# A minibinder against a putative kinase from Rhodobacterales

The binder covers a largely helical surface of this putative kinase, where leucines, phenylalanines and small residues are bordered by arginines, lysines and histidines. The starting design, 76 residues long, meets it with its second and third helices and adjoining loops. All structures and outcomes here are model predictions, not laboratory measurements.

Target sequence: MSAPMHSEKLREGLQALRDGFLERVTARCLAIEGILAELDGSDEGHVAEADREAIQQHAHKTAGVAATFGFSVLGEKALAVEQLMTRADGTLPWSVARPEIEALLDEMEDALDEFS

Starting binder: SPLSSEEYSEIAAEIISLLEELLEILERKGDPESAELIEEFMRNFRRSFPPDGDSEILIEFFDAIRDLKDFYEEED

Predicted structure:
């Protein structure tokens, strides 16, 4: 049983790191959904600076870690949103931003389905 | 407060060094399943972290990998 005991310690350690990342994804998913919910069903207007900064940071932190745990598509969607928010200068329409953000949220939900 | 890019890169390099040490220990113990897990984690880690990435989780990785290495080293 020595070899299974050693493998189990390592698997548990790596799993704990994966779980910590996915807990952060949960919180980020809820925060982004909260931002979208405040739009009250309207895609009129542009992304406010506070929302741009918040979404950019959530995407940045997700993109930098996702591939470590094999979530490559999540990482790609997070990078796309990060780059979009980084380039925005106060004129980014919600009609352009929302589809990209929703694609990121879909991948977050897919990753979280594997977590539960 | 976020790490500078240089500090981030140094910690990421230390994580790689710890992973390499852990891999060496696991190979010496003749544990191919564990060695494969570390090789896969290390490959994925090298692809993931930009120099200014998520500082909080990078530090958590460092602490966790150091603790794993110390655990297996004590059994050496």

Each step makes two replacements in the binder and is compared with the running best, initially the starting design.

## The rim and the helical contacts

Step 1. With Leu26 to His and Glu56 to Gln in place, the binder is predicted to underperform the running best. Before and after, these positions only graze target Leu10 and Arg24, respectively. Binder Ile65 gains target Leu17, while binder Phe61 loses target Thr68. Removing a negative charge near an arginine may matter, but the contacts offer no clear explanation.

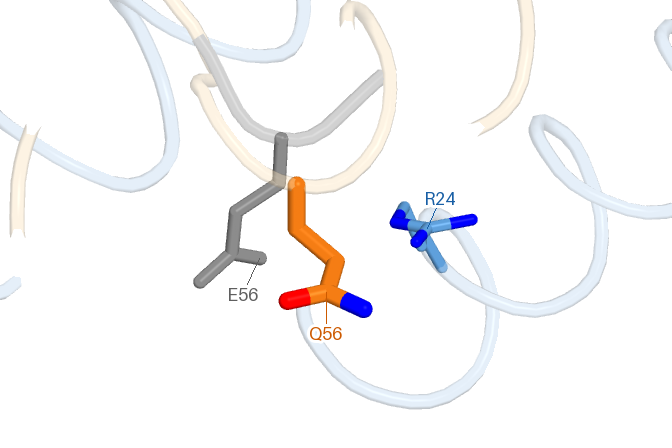
Glu56 to Gln beside target Arg24, with the old side chain gray, the new one orange and target residues blue. Only one of the repeated predictions is pictured each time, with dashes for its possible hydrogen bonds; the discussion ignores those that don't recur across predictions.

Step 2. In our computational screen, Ser34 to Asn with Leu68 to Asp is predicted to weaken binding greatly. Ser34 hydrogen-bonds to target Ser7, and Leu68 rests against target Lys9 and Leu10. The variant cannot be placed reliably. A carboxylate against leucine is a plausible cause, though the serine's loss may contribute.

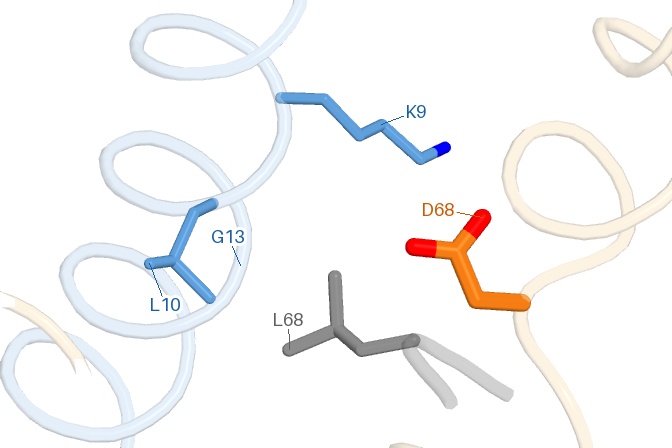
Leu68 to Asp, overlaid on the earlier pose, with target Lys9, Leu10 and Gly13.

Step 3. Computed for Ser48 to Asn with Phe71 to Trp: much weaker binding. Ser48 lies against target Ala67 and Thr68 and hydrogen-bonds to the latter, while Phe71 leans on target Lys9. Both side chains grow, but with no dependable model of the complex, neither can be singled out.

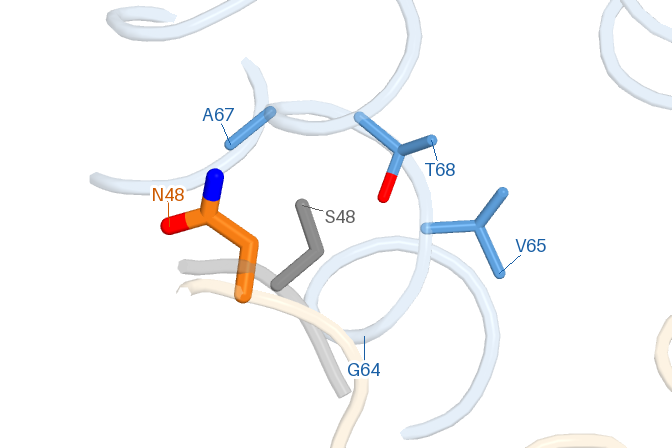
Ser48 to Asn near target Gly64, Val65, Ala67 and Thr68.

Step 4. With Glu33 to Met and Arg47 to Glu, the modelled binder falls short of the running best. Methionine gives up the salt bridge to target Arg11 and finds no lasting contact. Position 47 has no stable partner in either form, so the lost charge pair is the more visible explanation.

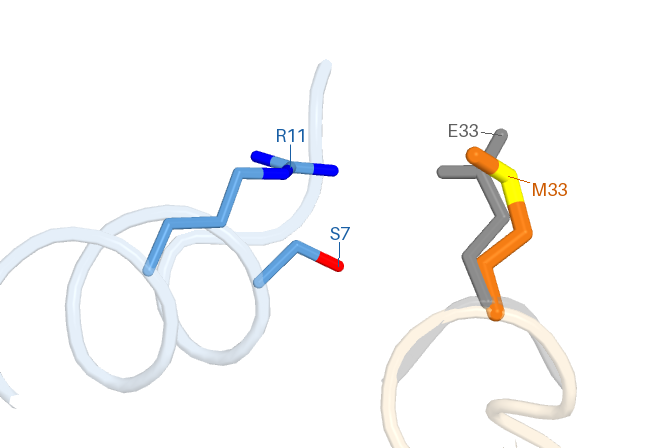
Glu33 to Met near target Ser7 and Arg11.

## The central loop and the hydrophobic patch

Step 5. Asp52 to Tyr with Phe61 to Tyr is predicted to leave binding about the same, and the running best stays. Tyr52 lies against target His60, replacing a backbone hydrogen bond. Tyr61 keeps target Leu17 and Phe69 but loses Thr68, and binder Phe49 leaves target Val65. Either these contacts matter little or the effects cancel.

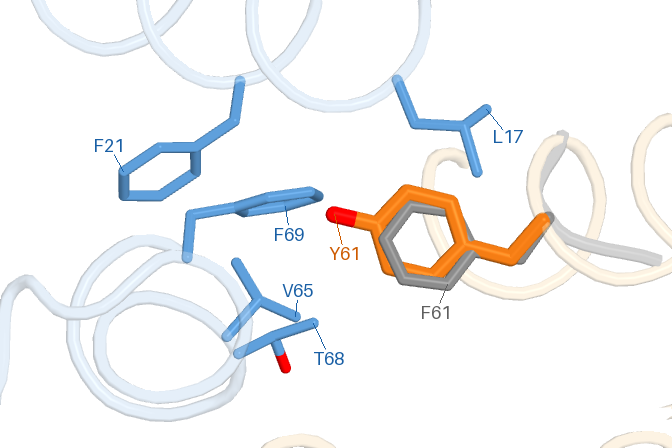
Phe61 to Tyr among target Leu17, Phe21, Val65, Thr68 and Phe69.

Step 6. Computed for Leu22 to Val with Phe49 to Tyr: a large loss of binding. Leu22 only brushes target Leu10, and Phe49 contacts target Val65. The variant's placement is uncertain. A smaller residue might loosen the binder's own fold, or the added hydroxyl might fit poorly.

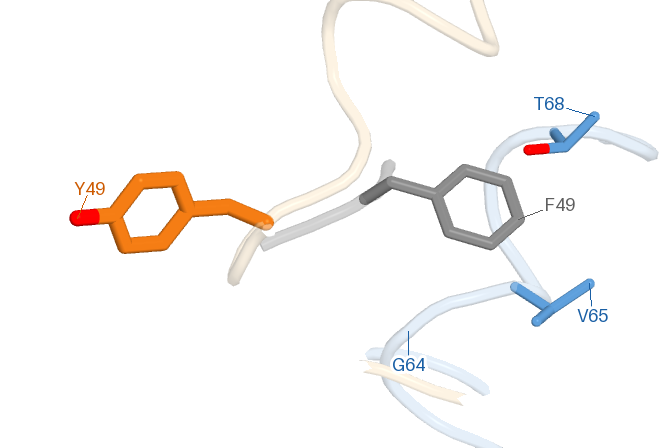
Phe49 to Tyr, overlaid on the earlier pose, with target Gly64, Val65 and Thr68.

Step 7. Carrying Ile38 to Arg and Ile57 to Leu, the binder is expected to trail the running best by far. Ile38 covers target Leu10, and Ile57 nestles against target Phe21, Arg24 and Val65. No reliable pose emerges. Arginine is a poor partner for leucine, although the altered branching at 57 could also disturb the fit.

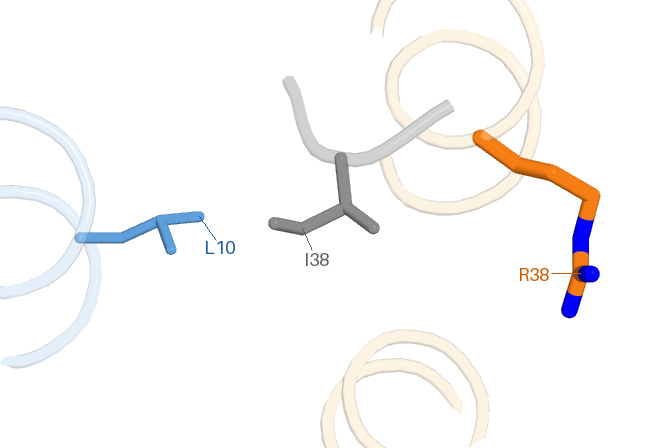
Ile38 to Arg, overlaid on the earlier pose, with target Leu10.

Step 8. The screen predicts that Asp52 to Ser with Glu60 to Trp weakens binding. Ser52 still hydrogen-bonds to target His60, as binder Gly53 now does. Trp60 trades the salt bridge to target Arg24 for packing against target Ala16, Leu17 and Gly20. Binder Glu33 also loses its bridge to target Arg11. The added packing apparently does not compensate.

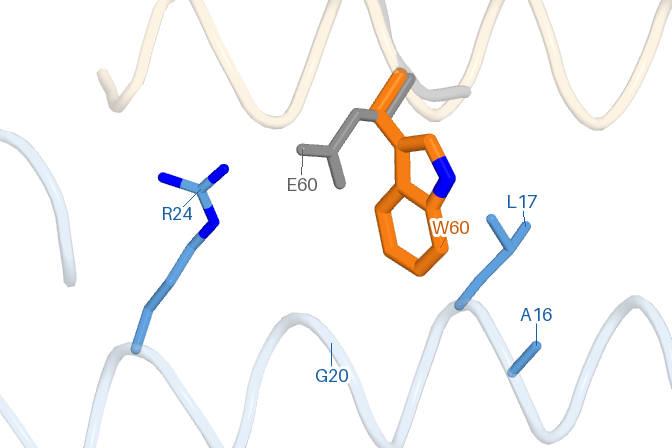
Glu60 to Trp beside target Ala16, Leu17, Gly20 and Arg24.

## The arginine patch and its neighbors

Step 9. Computed for Asp31 to Ile with Asp54 to Gln: far weaker binding. Ile31 settles against target His6, which the aspartate only skimmed. Gln54 stays on target Lys61 and hydrogen-bonds to its backbone, but the salt bridge to target Arg28 disappears, and binder Ile57 loses target Arg24. This basic patch probably prefers an acid.

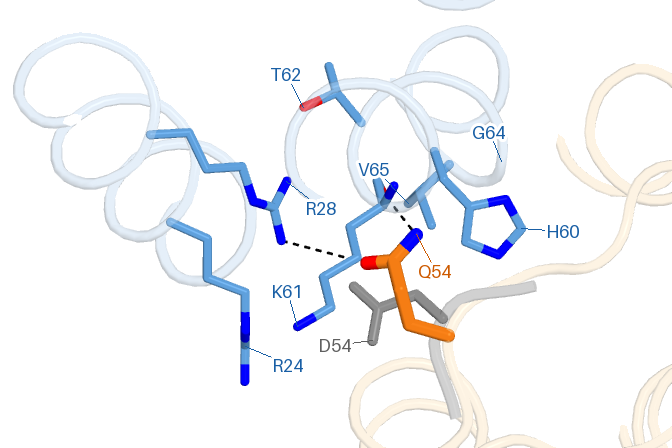
Asp54 to Gln near target Arg24, Arg28, His60, Lys61 and Val65.

Step 10. With Phe41 to Tyr and Glu60 to Lys, predicted binding falls far below the running best. Phe41 sits among target Leu14, Leu17 and Thr68, and Glu60 pairs with target Arg24. The variant has no trustworthy pose. A hydroxyl in a nonpolar site and a lysine facing arginine could each be responsible.

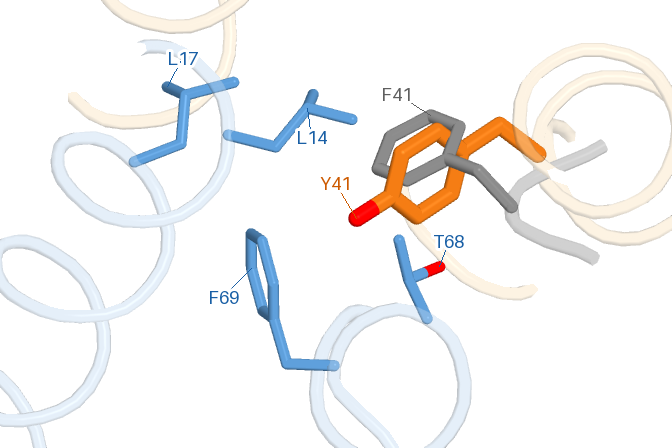
Phe41 to Tyr among target Leu14, Leu17, Thr68 and Phe69.

Step 11. Ile57 to Ser with Phe71 to Glu is predicted to weaken binding sharply. Ser57 hydrogen-bonds to target Arg24 but abandons target Phe21 and Val65. Glu71 stays against target Lys9 and adds a salt bridge, yet binder Leu68 loses that lysine and binder Tyr72 loses its hydrogen bond to the target Leu10 backbone. The new polar contacts seem a poor exchange for nonpolar packing.

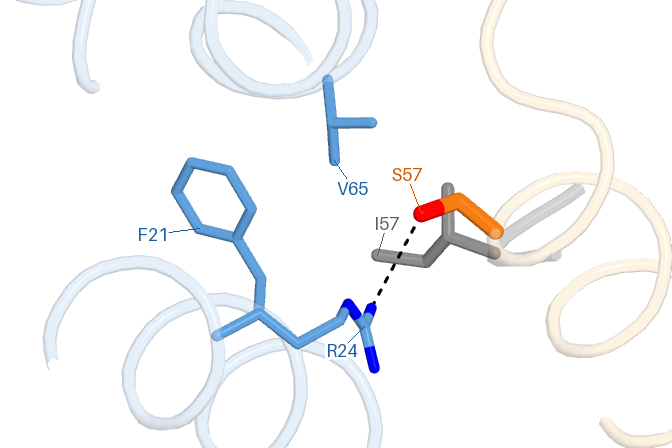
Ile57 to Ser beside target Phe21, Arg24 and Val65.

Step 12. Computed for Asp52 to Gly with Phe61 to Val: tighter binding, making this the running best. Gly52 drops the backbone hydrogen bond to target His60, and Val61 keeps target Leu17 while releasing Thr68 and Phe69. Binder Ile57 now reaches target Phe69, and binder Phe49 leaves target Val65. A more flexible loop or a smaller central residue may let the binder settle better; their contributions cannot be separated.

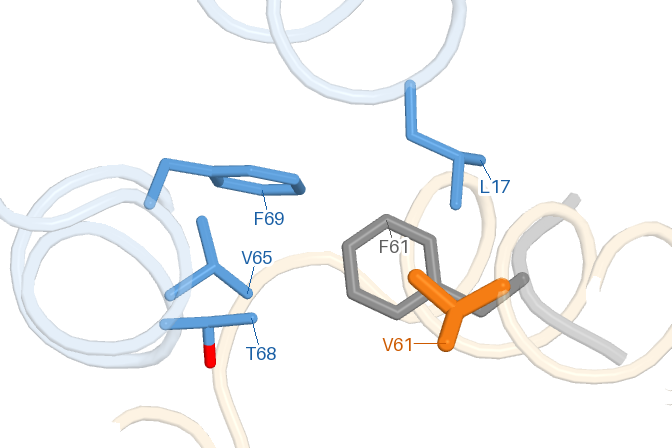
Phe61 to Val near target Leu17, Val65, Thr68 and Phe69.

## Helix 2 and the loops

Step 13. With Ile38 to Ser and Ser48 to Asn added, the binder is predicted to lag far behind the running best, which now carries Gly52 and Val61. Ser38 loses target Leu10. Asn48 forfeits the hydrogen bond to target Thr68 and only grazes target Ala63 and Gly64. Binder Leu37 and Phe41 gain target Leu14 and Phe69, respectively. As in step 7, losing nonpolar cover at 38 is a likely cost.

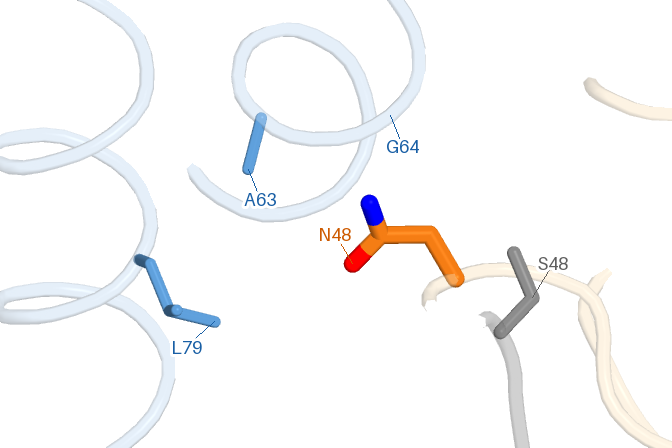
Ser48 to Asn, with the old binder overlaid on the new pose, near target Ala63, Gly64 and Leu79.

Step 14. In the screen, Leu37 to Phe with Phe71 to Met is predicted to weaken binding substantially. Phe37 keeps target Leu10 and Arg11, and Met71 touches target His6 as well as Lys9. However, binder Leu68 and Tyr72 lose the same contacts as in step 11, suggesting that Phe71 helps seat this end of helix 3.

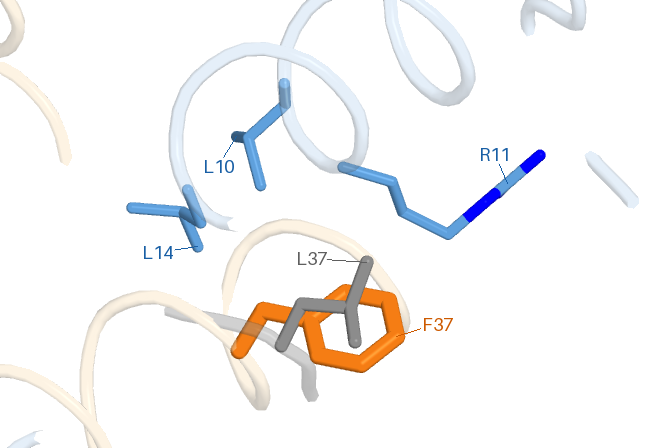
Leu37 to Phe beside target Leu10, Arg11 and Leu14.

Step 15. Computed for Asp54 to Tyr with Glu75 to Ser: much weaker binding. Tyr54 loses the salt bridge to target Arg28 and scarcely meets target Lys61, while Ser75 loses the hydrogen bond to target His6. Binder Ile57 again parts from target Arg24, as in step 9, consistent with Asp54 anchoring this region.

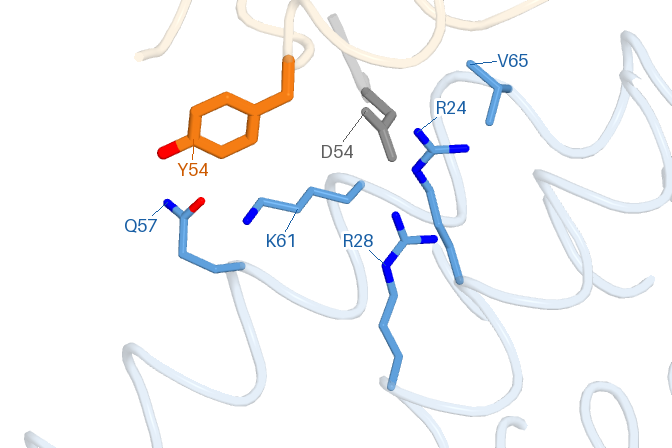
Asp54 to Tyr near target Arg24, Arg28, Lys61 and Val65.

Step 16. With Asp31 to Asn and Ser48 to Asn, the binder is predicted to outbind the running best and takes its place. Position 31 remains marginal, near target Ala3 and Ser7. Asn48 keeps the hydrogen bond to target Thr68, adds bonds to the backbones of target Gly64 and Thr68, and rests on that glycine. Binder Gly53 gains a backbone hydrogen bond to target His60, and binder Asp54 reaches target Val65. Asn48 also appears in the unfavorable steps 3 and 13, so any benefit probably depends on its context, and Asn31 may contribute.

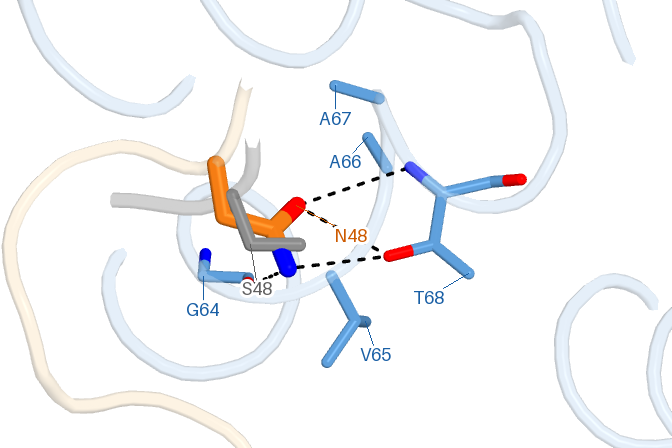
Ser48 to Asn beside target Gly64, Val65, Ala67 and Thr68.

## The interface as a whole

The best design overall combines Asp31 to Asn, Ser48 to Asn, Asp52 to Gly and Phe61 to Val. Its interface is confidently modelled, and its predicted binding far exceeds that of the start.

Final binder: SPLSSEEYSEIAAEIISLLEELLEILERKGNPESAELIEEFMRNFRRNFPPGGDSEILIEVFDAIRDLKDFYEEED

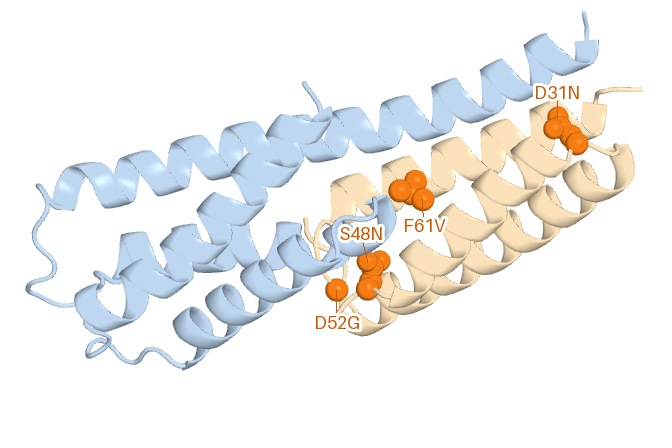
The final complex, with the target pale blue, the binder pale orange and side chains that differ from the start as orange spheres.

Because replacements come in pairs, preferences at single positions remain inferences. The predictions favor a nonpolar center: binder Leu37, Ile38 and Leu68 around target Leu10, Phe41 against target Leu14 and Thr68, and Ile57 against target Phe21, Val65 and Phe69. Valine suffices at binder position 61, at least alongside Gly52, and binder Phe71 and Tyr72 cover the end near target His6 and Lys9.

Around this center, the models favor acids facing the target's arginines: binder Glu33 toward Arg11, Asp54 toward Arg28, and Glu60 toward Arg24. In the loop, they favor Asn48 where it can hydrogen-bond to target Gly64 and Thr68. They argue against removing those acids, putting polar or charged side chains on the nonpolar patch, or replacing Phe71, even when the substitute makes a new contact.